Substitutions in a minibinder against cardiac myosin-binding protein C

The target is a fibronectin type-III domain of human cardiac-type myosin-binding protein C.

Target sequence: EPTHLAVEDVSDTTVSLKWRPPERVGAGGLDGYSVEYCPEGCSEWVAALQGLTEHTSILVKDLPTGARLLFRVRAHNMAGPGAPVTTTEPVTVQEI

Starting binder sequence: MEREKELSREVFERMEEVMKKNSDKYDGTLSFFRAFYRAAEENGNYRSFYRWLKRYFETNGDDLPPEVQEVIREFFREFEKLQ

None of these binders has been made or tested, so every structure and every effect on binding described here is a prediction.

1. Binder residue N60, in the third helix, has no steady contact with the target. What does N60->Q do? The design is level with the parent sequence by the score, and the substitution is not kept. Glutamine carries the same amide on a slightly longer chain and only brushes the target's V46 and A47, probably too lightly to matter.

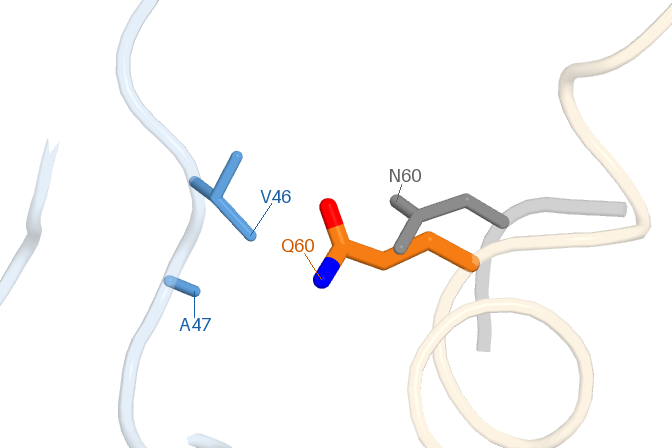
N60->Q beside the target's V46 and A47, with the old side chain in gray, the new one in orange and the target's residues in blue. Each close-up shows one of several predicted models, with close polar atoms joined by dashes; some don't hold up in repeat predictions, and the text doesn't count them.

2. The binder's M1 makes no steady target contact, while T29, in the second helix, hydrogen bonds to the target's E44 through both side chain and backbone. How does a design with M1->S and T29->K compare? It is superior by the score and becomes the parent sequence. S1 has no steady contact either, but K29 keeps the backbone hydrogen bond and forms a salt bridge with E44. Pairing a positive charge with this acidic loop residue is the likelier source of the gain, although the two substitutions are not tried separately.

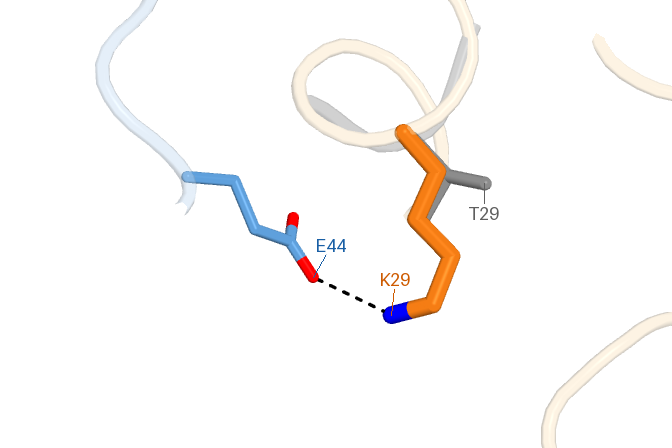
T29->K with the target's E44.

3. At the end of the binder's second helix, N43 rests against the target's T65 and hydrogen bonds to its Q94. What follows from N43->S? By the score the design is superior, so S43 is carried forward. The serine gives up Q94, stays against T65 and forms a hydrogen bond to the T65 backbone. A short polar side chain may fit this close approach to the target's loop more comfortably than the larger amide.

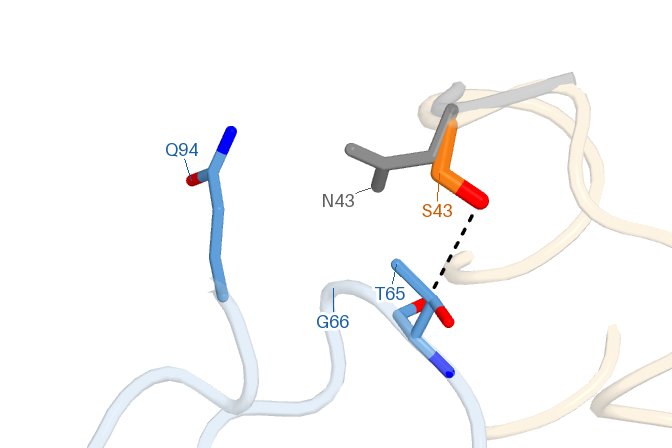
N43->S with the target's T65, G66 and Q94.

4. W52, in the binder's third helix, hydrogen bonds to the target's Y37 and lies against its P64. How does W52->N fare? The design is far inferior by the score, and W52 stays. The prediction no longer settles on a reliable binding arrangement, so no new contacts can be described. Asparagine can form hydrogen bonds, but it presumably lacks both the reach and the broad nonpolar face that let tryptophan engage Y37 and P64 together.

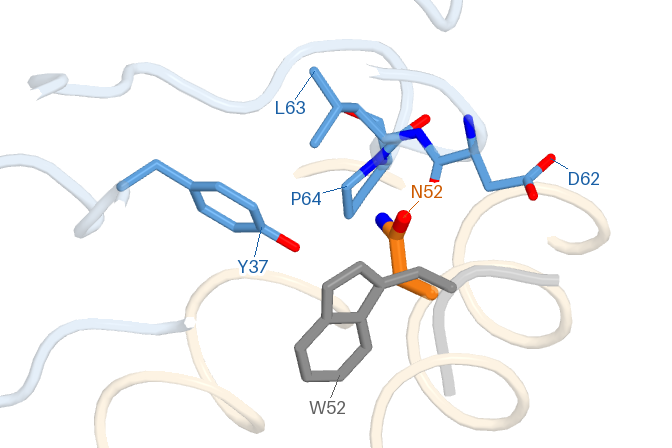
W52->N, with the variant laid onto the parent's pose, near the target's Y37, D62, L63 and P64.

5. From the second helix, the binder's F36 sits in a largely hydrophobic patch formed by the target's Y37, P39, P64, A67 and L69. What is the effect of adding a hydroxyl through F36->Y? The result is inferior to the parent sequence by the score and is set aside. Y36 still meets P39, P64, A67 and L69 but loses Y37, while the binder's K29 gains some packing against the target's E44. A polar group is costly to bury without a partner, and the hydroxyl may shift the ring away from its best fit.

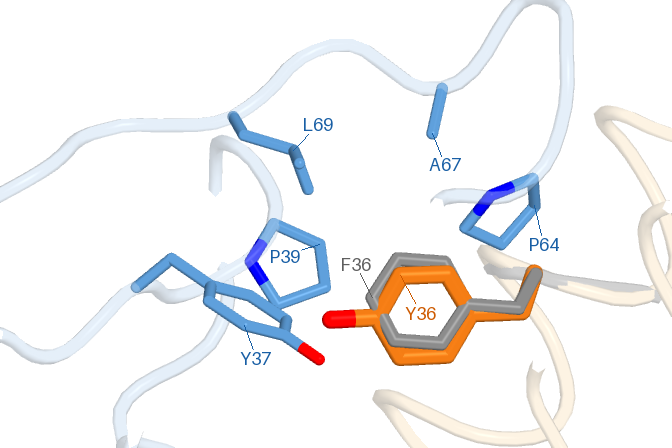
F36->Y among the target's Y37, P39, P64, A67 and L69.

6. One helical turn along, the binder's A39 lies against G66 and A67 in a target strand. What happens with A39->V? The score marks this design as inferior, and alanine is retained. Valine touches the same two residues, but the binder's S43 and N45 both lose contact with the target's T65, including the hydrogen bond from N45. Glycine and alanine let a helix come very close, and the branched valine probably props this end of it away from the target.

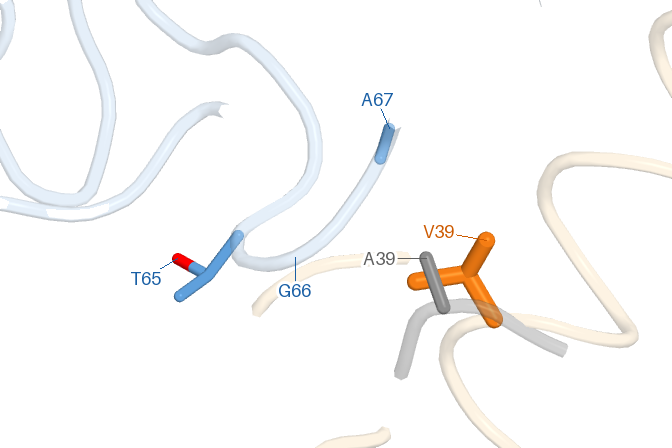
A39->V with the target's T65, G66 and A67.

7. The binder's N60 still has no steady target contact. How does N60->Q perform now that the parent sequence carries S1, K29 and S43? The score shows essentially no difference, and N60 remains. Q60 grazes the target's V46, A47 and Q50. As before, such glancing contacts at the edge of the interface seem to add little.

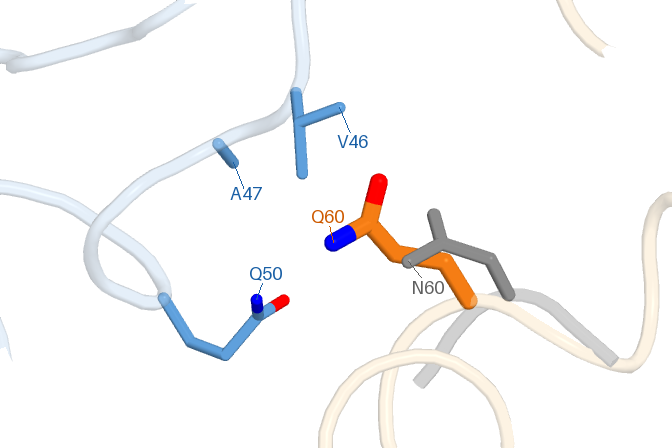
N60->Q near the target's V46, A47 and Q50.

8. Tyrosine, like tryptophan, is aromatic and can donate a hydrogen bond. What does W52->Y do where the binder's tryptophan bonds to the target's Y37 and covers P64? It gives a design that is far inferior by the score and is not adopted. Y52 touches both target residues but makes no hydrogen bond to Y37. Elsewhere, the binder's F32 picks up contacts with the target's Y37 and C42, and K29 loses its backbone hydrogen bond to the target's E44. These shifts suggest that the interface resettles around a ring that cannot reproduce the shape or bonding geometry of tryptophan.

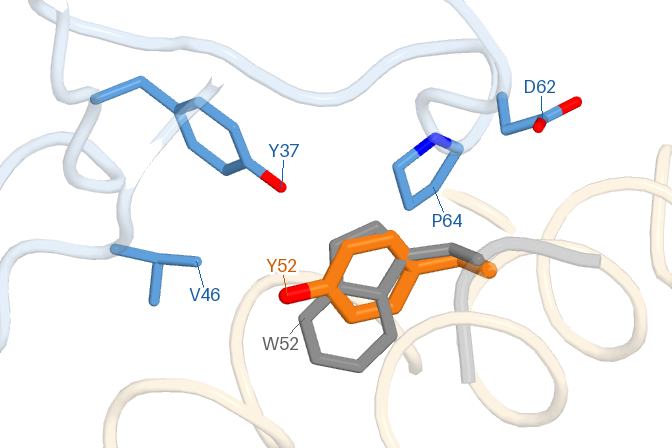
W52->Y with the target's Y37, V46, D62 and P64.

9. In the third helix, the binder's S48 touches the target's P64 and hydrogen bonds to both the backbone and side chain of its T65. What comes of S48->L? Against the parent sequence, the design is far inferior by the score, so serine stays. Leucine reaches the target's T13, D62, L63 and P64 but cannot hydrogen bond to T65 as serine does. The binder's F36 also loses the target's A67, F32 loses E44, and K29 trades its backbone bond to E44 for packing, while T59 gains contact with A47. The likely explanation is that a bulky nonpolar group both removes a polar anchor and nudges the binder out of position.

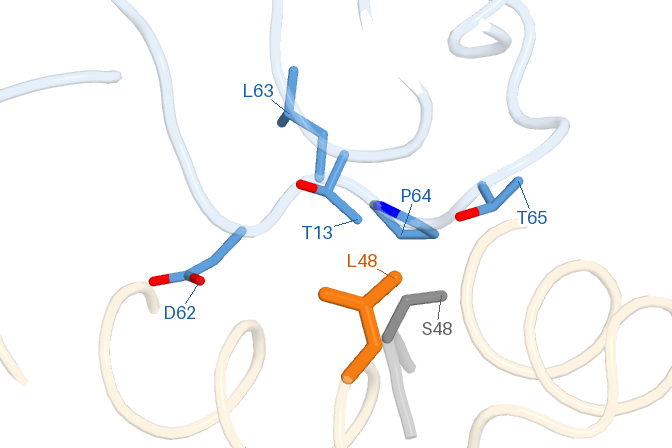
S48->L with the target's T13, D62, L63, P64 and T65.

10. F32, in the binder's second helix, contacts the target's P39, E44 and V46. How does the design respond to F32->V? It is superior by the score, and V32 joins the parent sequence. Valine keeps P39 and E44 but no longer reaches V46, and the binder's K29 loses its backbone hydrogen bond to E44 while retaining the salt bridge. These lost contacts do not explain the gain. One possibility is that a compact hydrophobic group fits beside the target's loop more easily than a large ring.

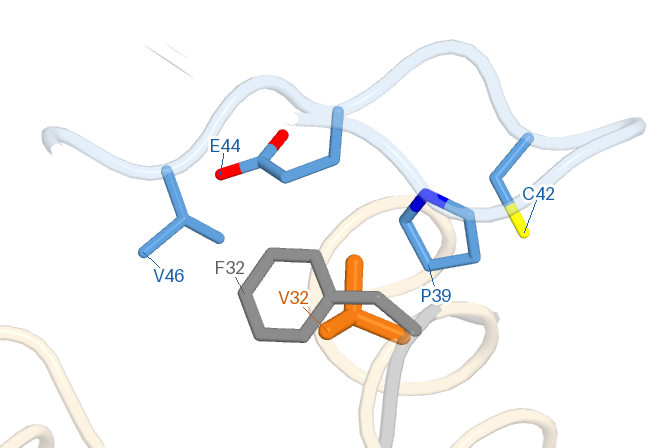
F32->V with the target's P39, C42, E44 and V46.

11. The binder's F36 continues to fill the patch made by the target's Y37, P39, P64, A67 and L69. What is the outcome of F36->K? The score places the design far below the parent sequence, a markedly inferior result, and F36 is kept. No dependable pose is predicted for the complex. Lysine would bring a charge into a mostly nonpolar site with no acidic residue among those five, which probably costs much more than the tyrosine hydroxyl does.

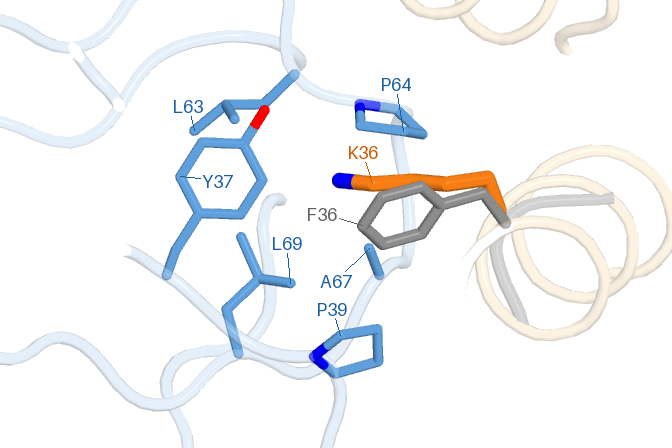
F36->K, with the variant laid onto the parent's pose, among the target's Y37, P39, L63, P64, A67 and L69.

12. The binder's G28, in the second helix, only skims the target's E44, and V71, in the fourth helix, has no steady target contact. What do G28->S and V71->A do together? The design is neither superior nor inferior by the score, and neither substitution is kept. S28 leans on E44 and hydrogen bonds to it, while A71 makes no steady contact. The new bond may be worth little, or the change at position 71 may offset it; this design alone cannot tell.

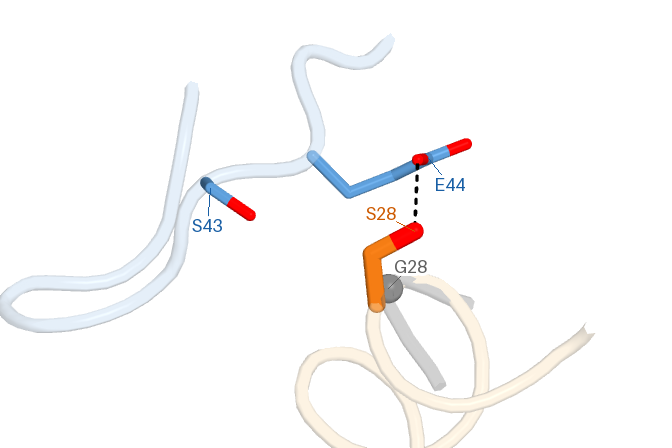
G28->S beside the target's S43 and E44.

13. Methionine is long, flexible and hydrophobic. How does W52->M compare with the binder tryptophan that bonds to the target's Y37 and rests on P64? By the score it is far inferior, and the parent sequence stands. M52 makes only faint contact with the target's Y37 and V46, with neither the hydrogen bond nor the P64 packing. The binder's Y56 also loses the target's V46, although R51 gains packing against D62. Together with asparagine and tyrosine, this suggests that the site needs tryptophan's particular combination of a broad ring and a well-placed hydrogen bond donor.

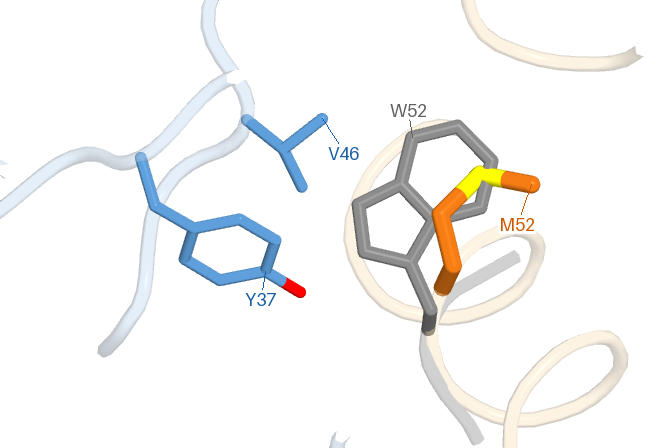
W52->M, with the old binder laid onto the new pose, beside the target's Y37 and V46.

14. In the current parent sequence, the binder's S43 touches the target's T65, and T59, in the third helix, touches its Q50. What results from S43->A with T59->I? The pair is inferior by the score and is dropped. A43 and I59 keep the same partners, but the binder's S48 loses its hydrogen bond to the T65 side chain. Both substitutions remove a hydroxyl next to a polar target residue, which may suit these surroundings poorly. Neither is tried alone, so the loss cannot be assigned to one of them.

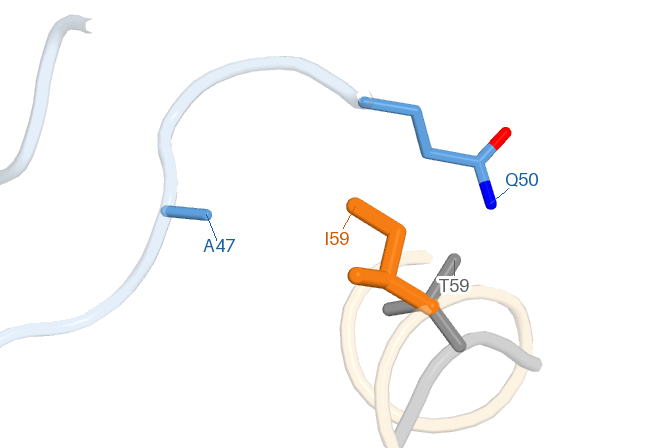
T59->I near the target's A47 and Q50.

15. The binder's G28 has only a fleeting contact with the target's E44. What does G28->S do on its own? The score is about unchanged, and glycine remains. S28 again sits against E44 and hydrogen bonds to it. The bond evidently adds little, perhaps because water can satisfy a loop glutamate just as well and the binder's K29 already pairs with it.

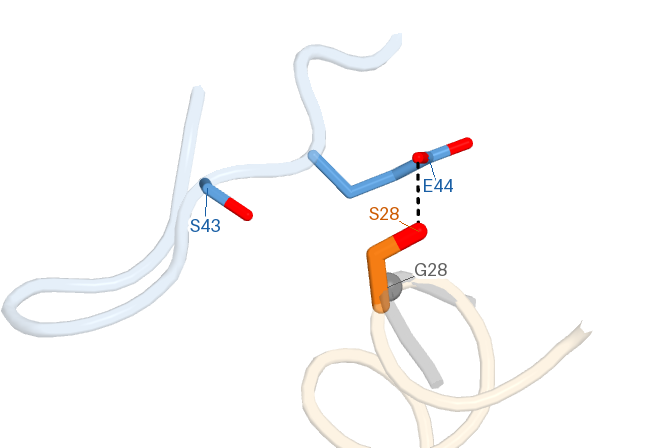
G28->S with the target's S43 and E44.

16. The ring of the binder's F36 meets the target's Y37, P39, P64, A67 and L69. Where does F36->M leave the design? It is on a par with the parent sequence by the score, and F36 is retained. Methionine holds Y37, P64 and L69 but gives up P39 and A67, and the binder's S48 loses its bond to the side chain of the target's T65. Set beside tyrosine and lysine, this suggests that nonpolar bulk matters more here than an aromatic ring. It also shows that losing this S48 bond need not bring a penalty.

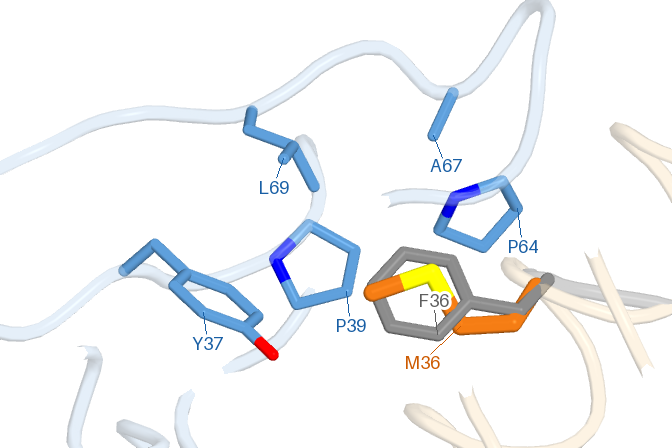
F36->M among the target's Y37, P39, P64, A67 and L69.

17. The binder's G28 lightly touches the target's E44, and K81, in the fourth helix, makes no steady target contact. How does G28->S combined with K81->A fare? Design and parent sequence are about equal by the score, so neither substitution is carried forward. S28 makes its familiar hydrogen bond and contact with E44, and A81 has no steady partner on the target. Since G28->S alone is neutral, the lysine at position 81 appears to matter little.

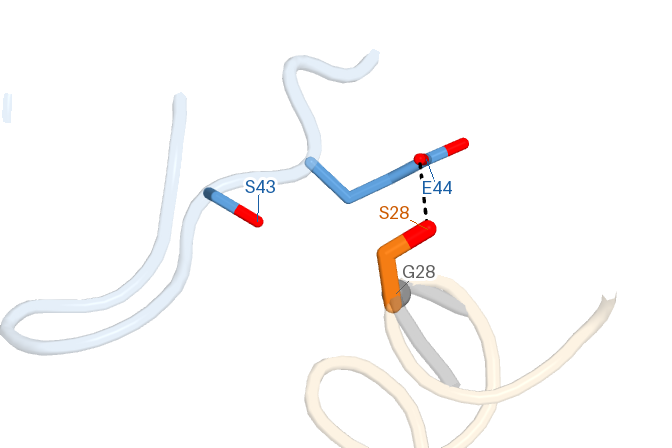
G28->S next to the target's S43 and E44.

The best design overall comes from design 10 and carries M1->S, T29->K, F32->V and N43->S. It is far superior to the starting binder by the score, and its interface is predicted with confidence.

Final binder sequence: SEREKELSREVFERMEEVMKKNSDKYDGKLSVFRAFYRAAEESGNYRSFYRWLKRYFETNGDDLPPEVQEVIREFFREFEKLQ

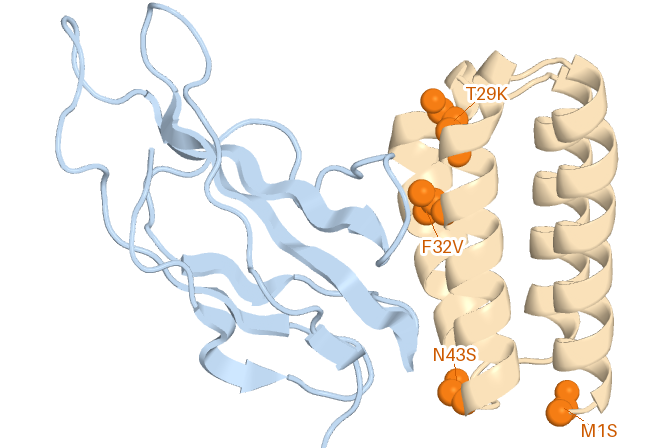
The whole final complex, with the target in pale blue, the binder in pale orange and the side chains that differ from the start as orange spheres.

The predictions favor a binder whose second and third helices cover the target's Y37, P39, P64, A67 and L69. Binder position 52 calls for tryptophan, bonded to Y37 and lying on P64, as all three replacements tried are far inferior. Position 36 needs a large nonpolar side chain, either phenylalanine or methionine, and a hydroxyl or a positive charge there is best avoided.

Around this core, the predictions favor small residues: alanine at binder position 39 against the target's G66 and A67, serine at 43 and 48 beside its T65, and valine over phenylalanine at 32. Extra bulk at 39 or 48 is disfavored, as is removing the hydroxyls at 43 and 59 together. Lysine at 29, introduced alongside S1, appears to suit the target's E44. The binder's A35, N45, R51 and Y56 also meet the target, at P39, T65, D62 and V46 respectively, but are never varied. Added contacts at binder positions 28 and 60 bring no predicted benefit.